User: The target is the flagellar hook-length control protein FliK from Bacillales, possibly a single domain of it: MNGVTGATGLSGVTGATGLNGVTGATGLNGATGATGVNGVTGATGVNGVTGATGLNGVTGATGTSATSNSMYASNTSGATIVVLLGGTSVALPNNQILDGFTVDGSNTTFTVPVSGLYYVTYNLNTTASLLSNTRVLLNGSTQIPGSVLSPALAVTQFNNSFMVNLTAGNTLQLQFFGVVGTVVIVGGGATGAAFNIIRLS

The starting nanobody, numbered sequentially along its chain: EVQLVESGGGLVQAGGSLRLSCVASGITISNDPMAWYRQPPGNERDWVATIDGDTPNYADSVKGRFTVSRDNAKNTLYLQMNSLEPEDTATYYCWDPDSIIWGQGTLVTVSS

Backbone model:
């Protein structure tokens, strides 16, 4: 069995149980770090000392499994992208972590599995300065408000972040748009593009 | 231990129907979002449908033909598939967003 000056010698609860979830916790900790389970208490069979109080915070909030159903994808191989009049989506074939998200065969279009509020970030790094806009398209055609970046001067780094409510089945694509021509993103193992979509609720 | 077990697949002629079941154990599926995915032979896994509470959402390719539902008393998720097409041939999986666990899947083959 058993967890912090503080957690009671830790019996009661059963630890495992605590409820809900205990998940969590566990206790804990998360240690440190978590909260419980029906089990116990800290500590017990032995006399508890006060232990151990737990300390610390649980703050834990560790919490964090609350961010399941999120994704990350990058392009670290580099690419030459021909940007067409209506924009061209960036392929993100590398390092994919797709917890419930799915991606199409060209690695440009990601499908949301669960409705919710999402925190989205992207960055793009080009080998030469480029005067272009970037955005995230919803469902192939609608640019997401707040996703648009329109630099006033040519730059090599394009970074943005925003929040958006999405519905299961929505798709997202990261694009260069607003110019016609060729763009080369960084490769060779370095990040030329990265796209994170993290579910908050 | 959490398990999701899919069943109900099989061989069916185009235009036919099948009903898939996914029985959950170790978790309760009421009110949480649950989803169906499919993996066509030789291809990536695709999202098919999600039900969140009483609200379903469907991939465009299956809207109007497939219906997702659940029976909380039996802890079971269903996918009713009508008007099946050869392109629906795939292994179908159910999925719980809160766990990372997938079942073994159930194969649906639609012959033309």
């Amino acid at each position: 069995m058993n967890g912090v000056t503080g957690a009671t010698g830790l019996s009661g609860v059963t630890g495992a149980t605590g409820l809900n979830g205990v998940t969590g916790a566990t206790g804990l900790n998360g240690a440190t770090g978590a909260t419980g389970v029906n089990g116990v208490t800290g500590a017990t069979g032995v006399n508890g000392v006060t232990g151990a109080t737990g300390l610390n915070g649980v703050t834990g909030a560790t919490g964090t499994s609350a961010t399941s159903n999120s994704m990350y994808a990058s392009n670290t191989s580099g690419a030459t992208i021909v940007v067409l009049l209506g924009g061209t989506s960036v392929a993100l074939p590398n390092n994919q972590i797709l917890d419930g998200f799915t991606v199409d065969g060209s690695n440009t279009t990601f499908t949301v599995p669960v409705s919710g509020l999402y925190y989205v970030t992207y960055n793009l790094n080009t080998t030469a300065s480029l005067l272009s806009n970037t955005r995230v398209l919803l469902n192939g055609s609608t640019q997401i408000p707040g996703s648009v970046l329109s630099p006033a001067l040519a730059v090599t780094q394009f970074n943005n972040s925003f929040m958006v409510n999405l519905t299961a089945g929505n798709t997202l694509q990261l694009q260069f748009f607003g110019v016609v021509g060729t763009v080369v993103i960084v490769g060779g193992g370095a990040t030329g593009a990265a796209f994170n979509i993290i579910r908050l609720s | 231990e959490v398990q999701l077990v899919e069943s109900g697949g099989g061989l069916v002629q185009a235009g036919g129907s099948l009903r898939l079941s996914c029985v959950a154990s170790g978790i309760t599926i009421s009110n949480d979002p649950m989803a169906w995915y499919r993996q066509p032979p030789g291809n990536e896994r695709d999202w098919v449908a999600t039900i969140d509470g009483d609200t379903p959402n469907y991939a465009d390719s299956v809207k109007g033909r497939f219906t997702v539902s659940r029976d909380n008393a039996k802890n079971t998720l269903y996918l009713q598939m009508n008007s099946l097409e050869p392109e629906d041939t795939a292994t179908y999986y159910c999925w719980d967003p809160d766990s990372i666990i997938w079942g073994q899947g159930t194969l649906v083959t639609v012959s033309s």

All structures and effects on binding here are inferred by computation, not observed.

What happens when the binder's Trp95 goes to Val and Asp98 to Trp, both in CDR3?

Reply: This mutant is expected to reduce affinity greatly, and no reliable complex is predicted. Trp95 lies against the target's Asp99, Gly100, Pro113 and Val114, while Asp98 only grazes its Ser68 and Arg199. Valine probably cannot cover the same surface, although the added bulk at 98 could also be responsible.

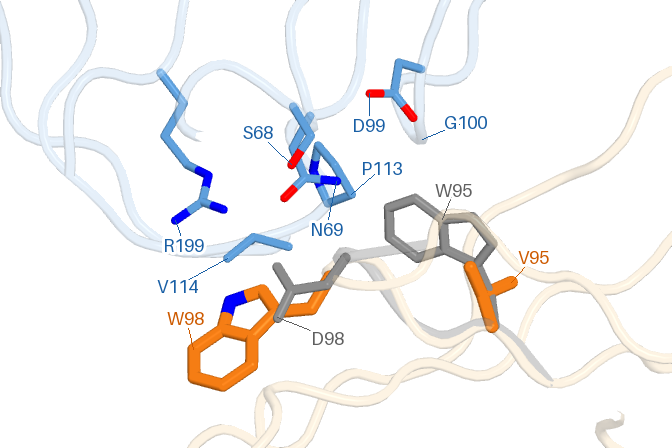
Trp95 to Val and Asp98 to Trp are overlaid on the parent pose near the target's Asp99, Gly100, Pro113 and Val114, with old side chains gray, new ones orange and target residues blue. Dashes in these pictures mark polar contacts in a single prediction; some don't hold up in repeat predictions, and the text doesn't count them.

User: What about Pro33 to Ser in CDR1, with Asn57 to Gln in CDR2?

Reply: A large drop in affinity is expected, with no dependable binding pose. In the parent sequence, Pro33 rests on the target's Val114 and Asn57 on its Ala168. Serine gives up a rigid, nonpolar ring and glutamine lengthens the side chain, so either replacement might disturb the fit.

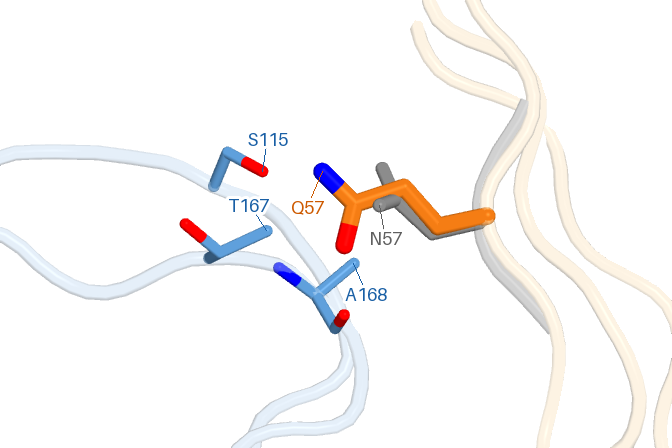
Asn57 to Gln is overlaid on the parent pose beside the target's Ser115, Thr167 and Ala168.

User: And Asn57 to Arg alone?

Reply: That is expected to reduce affinity sharply. The model no longer places the binder with confidence, so the new contacts are unknown. The target's small, nonpolar Ala168 plausibly makes a poor neighbor for a long, charged side chain.

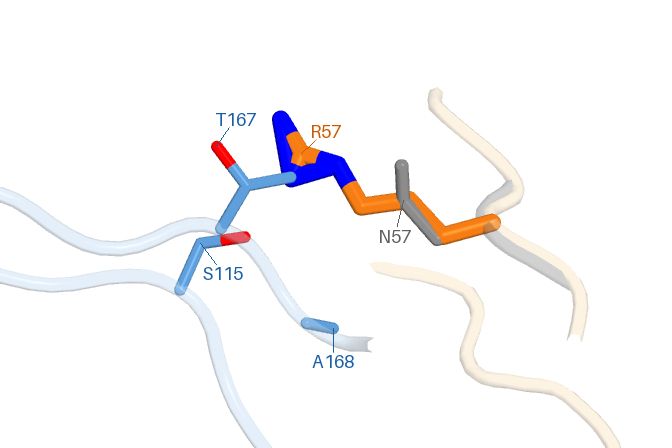
Asn57 to Arg is overlaid on the parent pose near the target's Thr167 and Ala168.

User: How does Asn57 to Asp compare with the parent sequence?

Reply: Predicted affinity falls steeply, and the pose is uncertain. Aspartate is about the size of asparagine, so bulk is an unlikely cause. Placing a charge against the target's Ala168 may be costly, whichever its sign.

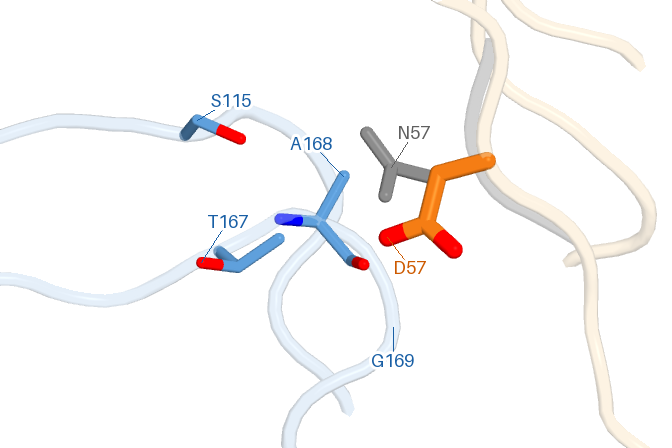
Asn57 to Asp is overlaid on the parent pose near the target's Ala168 and Gly169.

User: Suppose Asn57 goes to Phe and Asp98 to Ser.

Reply: The pair is expected to reduce affinity substantially, leaving no trustworthy pose. Phenylalanine could in principle suit the target's Ala168, and Asp98 has only glancing contacts to lose. The contacts therefore explain little, and neither replacement can be singled out.

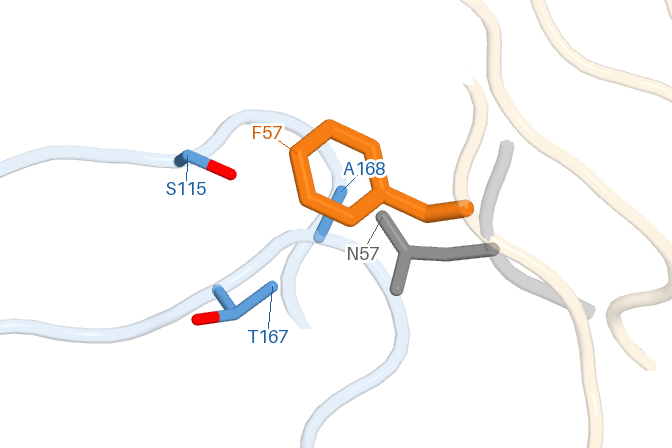
Asn57 to Phe is shown with the target's Ser115, Thr167 and Ala168.

User: What does Thr50 to Ser do in CDR2?

Reply: It is expected to reduce affinity markedly, and the placement of the binder becomes unclear. Thr50 hydrogen-bonds to the backbone of the target's Pro113 and touches its Ala168. Serine retains the hydroxyl but lacks the methyl group, which may supply that nonpolar contact.

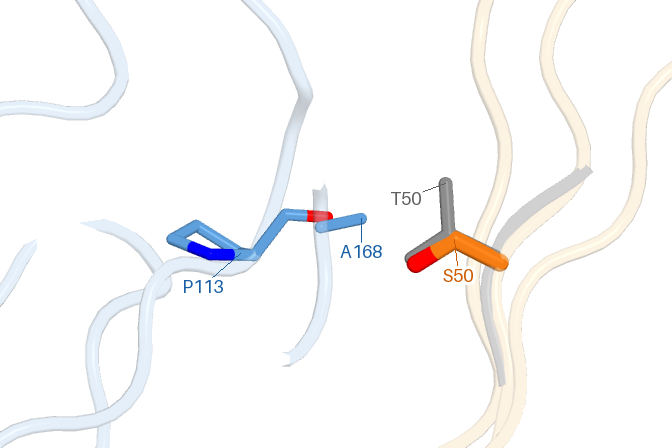
Thr50 to Ser is overlaid on the parent pose by the target's Pro113 and Ala168.

User: How about Thr28 to Glu in CDR1, with Asp52 to Glu in CDR2?

Reply: This mutant is expected to enhance affinity and becomes the parent sequence. Asp52 has no consistent contact, whereas Glu52 sits against the target's Ser115 and hydrogen-bonds to both its backbone and its side chain. The extra methylene seems to bring the carboxylate within reach. Position 28 makes no stable contact either way, so Glu52 is the likelier contributor, though this pair cannot establish that.

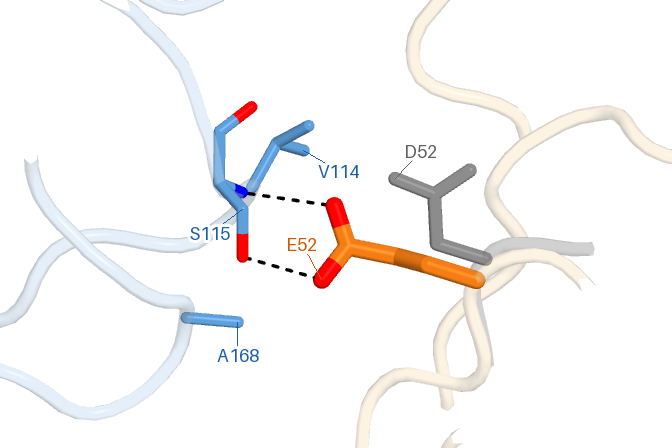
Asp52 to Glu is shown with the target's Val114, Ser115 and Ala168.

User: What comes of Asn57 to Phe together with Tyr58 to Leu, also in CDR2?

Reply: Enhanced affinity is expected, and both replacements are carried forward. Where asparagine meets only the target's Ala168, the phenyl ring also covers Thr167. Neither residue at 58 engages the target consistently. Phe57 fared badly alongside Ser98 in the starting design, so any benefit apparently depends on the rest of the binder.

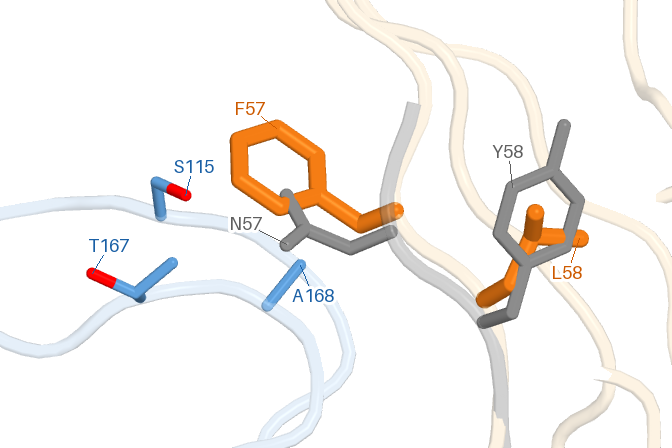
Asn57 to Phe and Tyr58 to Leu are shown near the target's Thr167 and Ala168.

User: And Pro33 to Tyr, with Phe57 to Asn?

Reply: Affinity is expected to be much reduced, and no convincing complex emerges. Asparagine presumably surrenders the ring's contact with the target's Thr167, while tyrosine may crowd Val114, where the compact proline sits. Their effects cannot be separated.

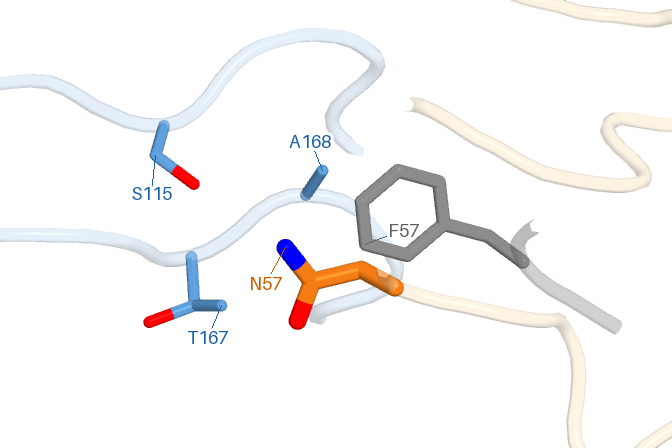
Phe57 to Asn is shown beside the target's Thr167 and Ala168.

User: What is the effect of Glu52 to Gln, with Ile100 to Val in CDR3?

Reply: Together they are expected to reduce affinity considerably, with no secure pose. Glutamine has the reach of glutamate, but its neutral amide may accept hydrogen bonds from the target's Ser115 less well. Valine shortens a side chain that leans on the target's Asp99. Either could account for the loss.

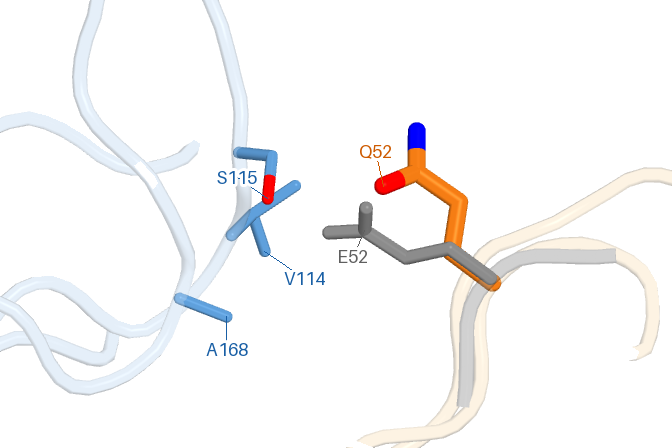
Glu52 to Gln is overlaid on the parent pose near the target's Val114 and Ser115.

User: How does Thr50 to Ser fare in the current parent sequence?

Reply: Here too, it is expected to reduce affinity greatly. This time the model shows serine keeping the hydrogen bond to the target's Pro113 backbone but losing contact with Ala168. That supports a role for threonine's methyl group.

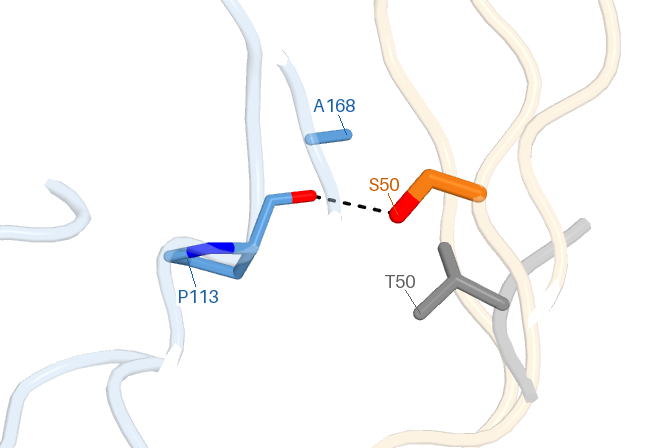
Thr50 to Ser is shown with the target's Pro113 and Ala168.

User: What about Glu52 to Tyr and Phe57 to Met?

Reply: The prediction is a severe reduction in affinity, without a well-defined pose. Tyrosine is unlikely to reproduce the carboxylate's hydrogen bonds to the target's Ser115, and flexible methionine may cover Thr167 and Ala168 less well than a flat ring. The blame could lie with either or both.

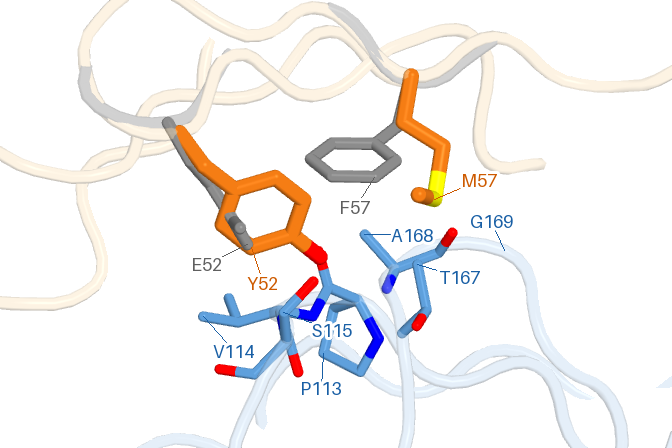
Glu52 to Tyr and Phe57 to Met are overlaid on the parent pose near the target's Ser115, Thr167 and Ala168.

User: And Thr50 to Val?

Reply: This replacement is expected to reduce affinity heavily, and the binder has no reliable placement. Valine keeps threonine's branched shape but cannot hydrogen-bond to the target's Pro113 backbone. Taken with the serine mutants, this suggests that position 50 needs both hydroxyl and methyl.

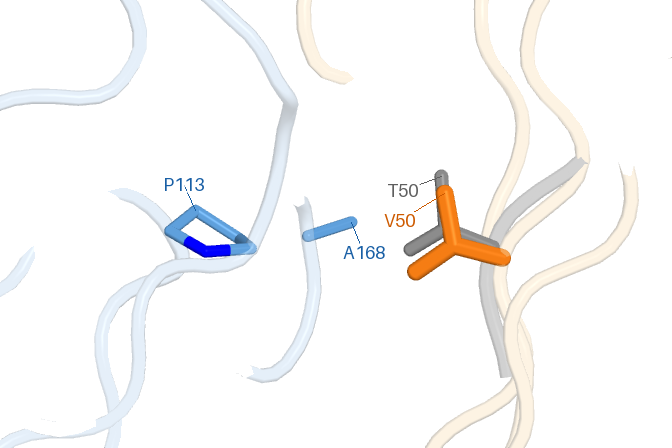
Thr50 to Val is overlaid on the parent pose by the target's Pro113 and Ala168.

User: What does Glu52 to Asp do by itself?

Reply: Reduced affinity is expected, so Glu52 stays. Aspartate loses both hydrogen bonds to the target's Ser115 and merely brushes it. Since the charge is unchanged, this single replacement points to the importance of length.

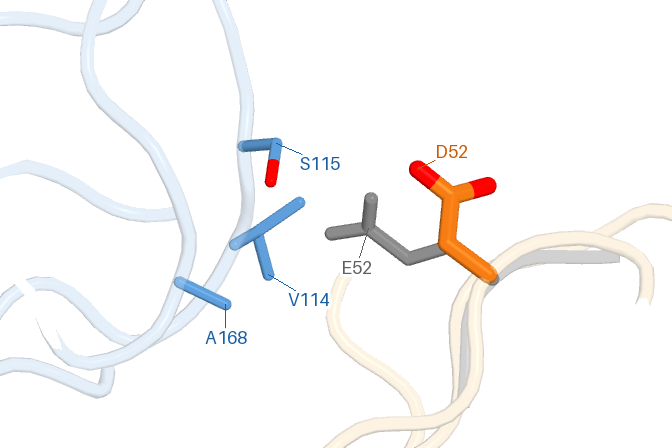
Glu52 to Asp is shown with the target's Val114 and Ser115.

User: What happens with Pro97 to Ala in CDR3?

Reply: It is expected to enhance affinity, and it is kept. Alanine preserves the backbone hydrogen bond to the target's Asn69 but loses proline's contact with Val114. Meanwhile, the binder's Trp95, compared with the current parent sequence, picks up Val114 and lets go of Asp99. Removing the ring may let the tryptophan settle against a more nonpolar partner.

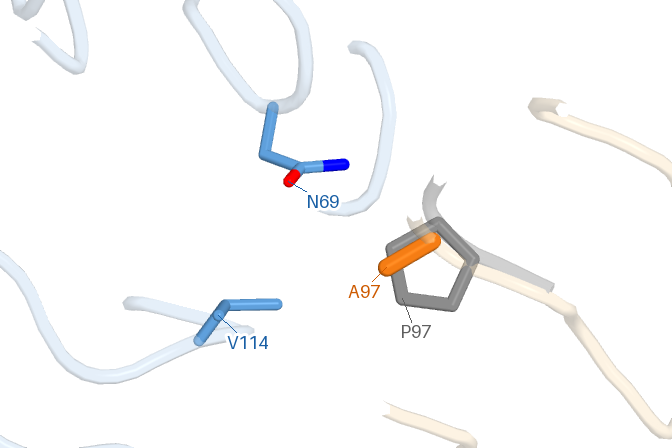
Pro97 to Ala is shown with the target's Asn69 and Val114.

User: Which design is best overall?

Reply: The one carrying Thr28 to Glu, Asp52 to Glu, Asn57 to Phe, Tyr58 to Leu and Pro97 to Ala. Its interface is confidently modelled, and its predicted affinity is far above that of the starting design.

Its sequence is: EVQLVESGGGLVQAGGSLRLSCVASGIEISNDPMAWYRQPPGNERDWVATIEGDTPFLADSVKGRFTVSRDNAKNTLYLQMNSLEPEDTATYYCWDADSIIWGQGTLVTVSS

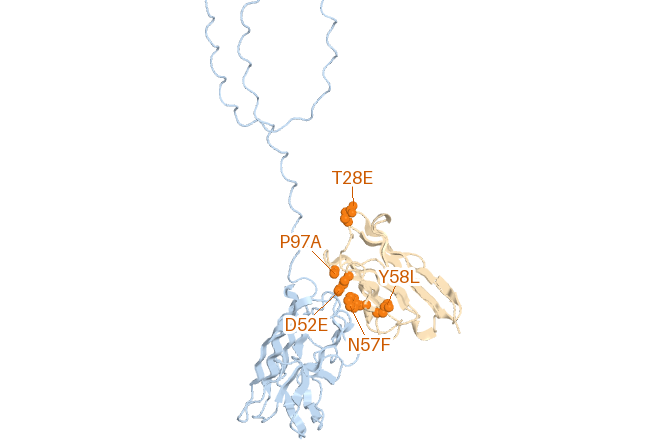
The whole final complex is shown with the target pale blue, the binder pale orange and the side chains that differ from the start as orange spheres.

User: So what does this target want from a binder?

Reply: The predictions favor nonpolar cover over a site made mostly of loops, secured by well-placed hydrogen bonds. The clearest preferences are threonine at 50, bonding to the target's Pro113 backbone while touching Ala168, glutamate at 52, long enough to reach Ser115, and alanine rather than proline at 97, whose backbone bonds to Asn69.

Less certainly, because they change only in pairs, the predictions favor Phe57 over the target's Thr167 and Ala168, compact Pro33 on Val114, broad Trp95 across Asn69, Gly100, Pro113 and Val114, and Ile100 against Ser68 and Asp99. Two untested framework aromatics also carry the interface: Tyr37 at the target's Gly100 and Thr102, and Trp47 at Thr111, Ala168 and Gly169.

The predictions argue against removing either the hydroxyl or the methyl at 50, shortening the side chain at 52, or placing a charge at 57.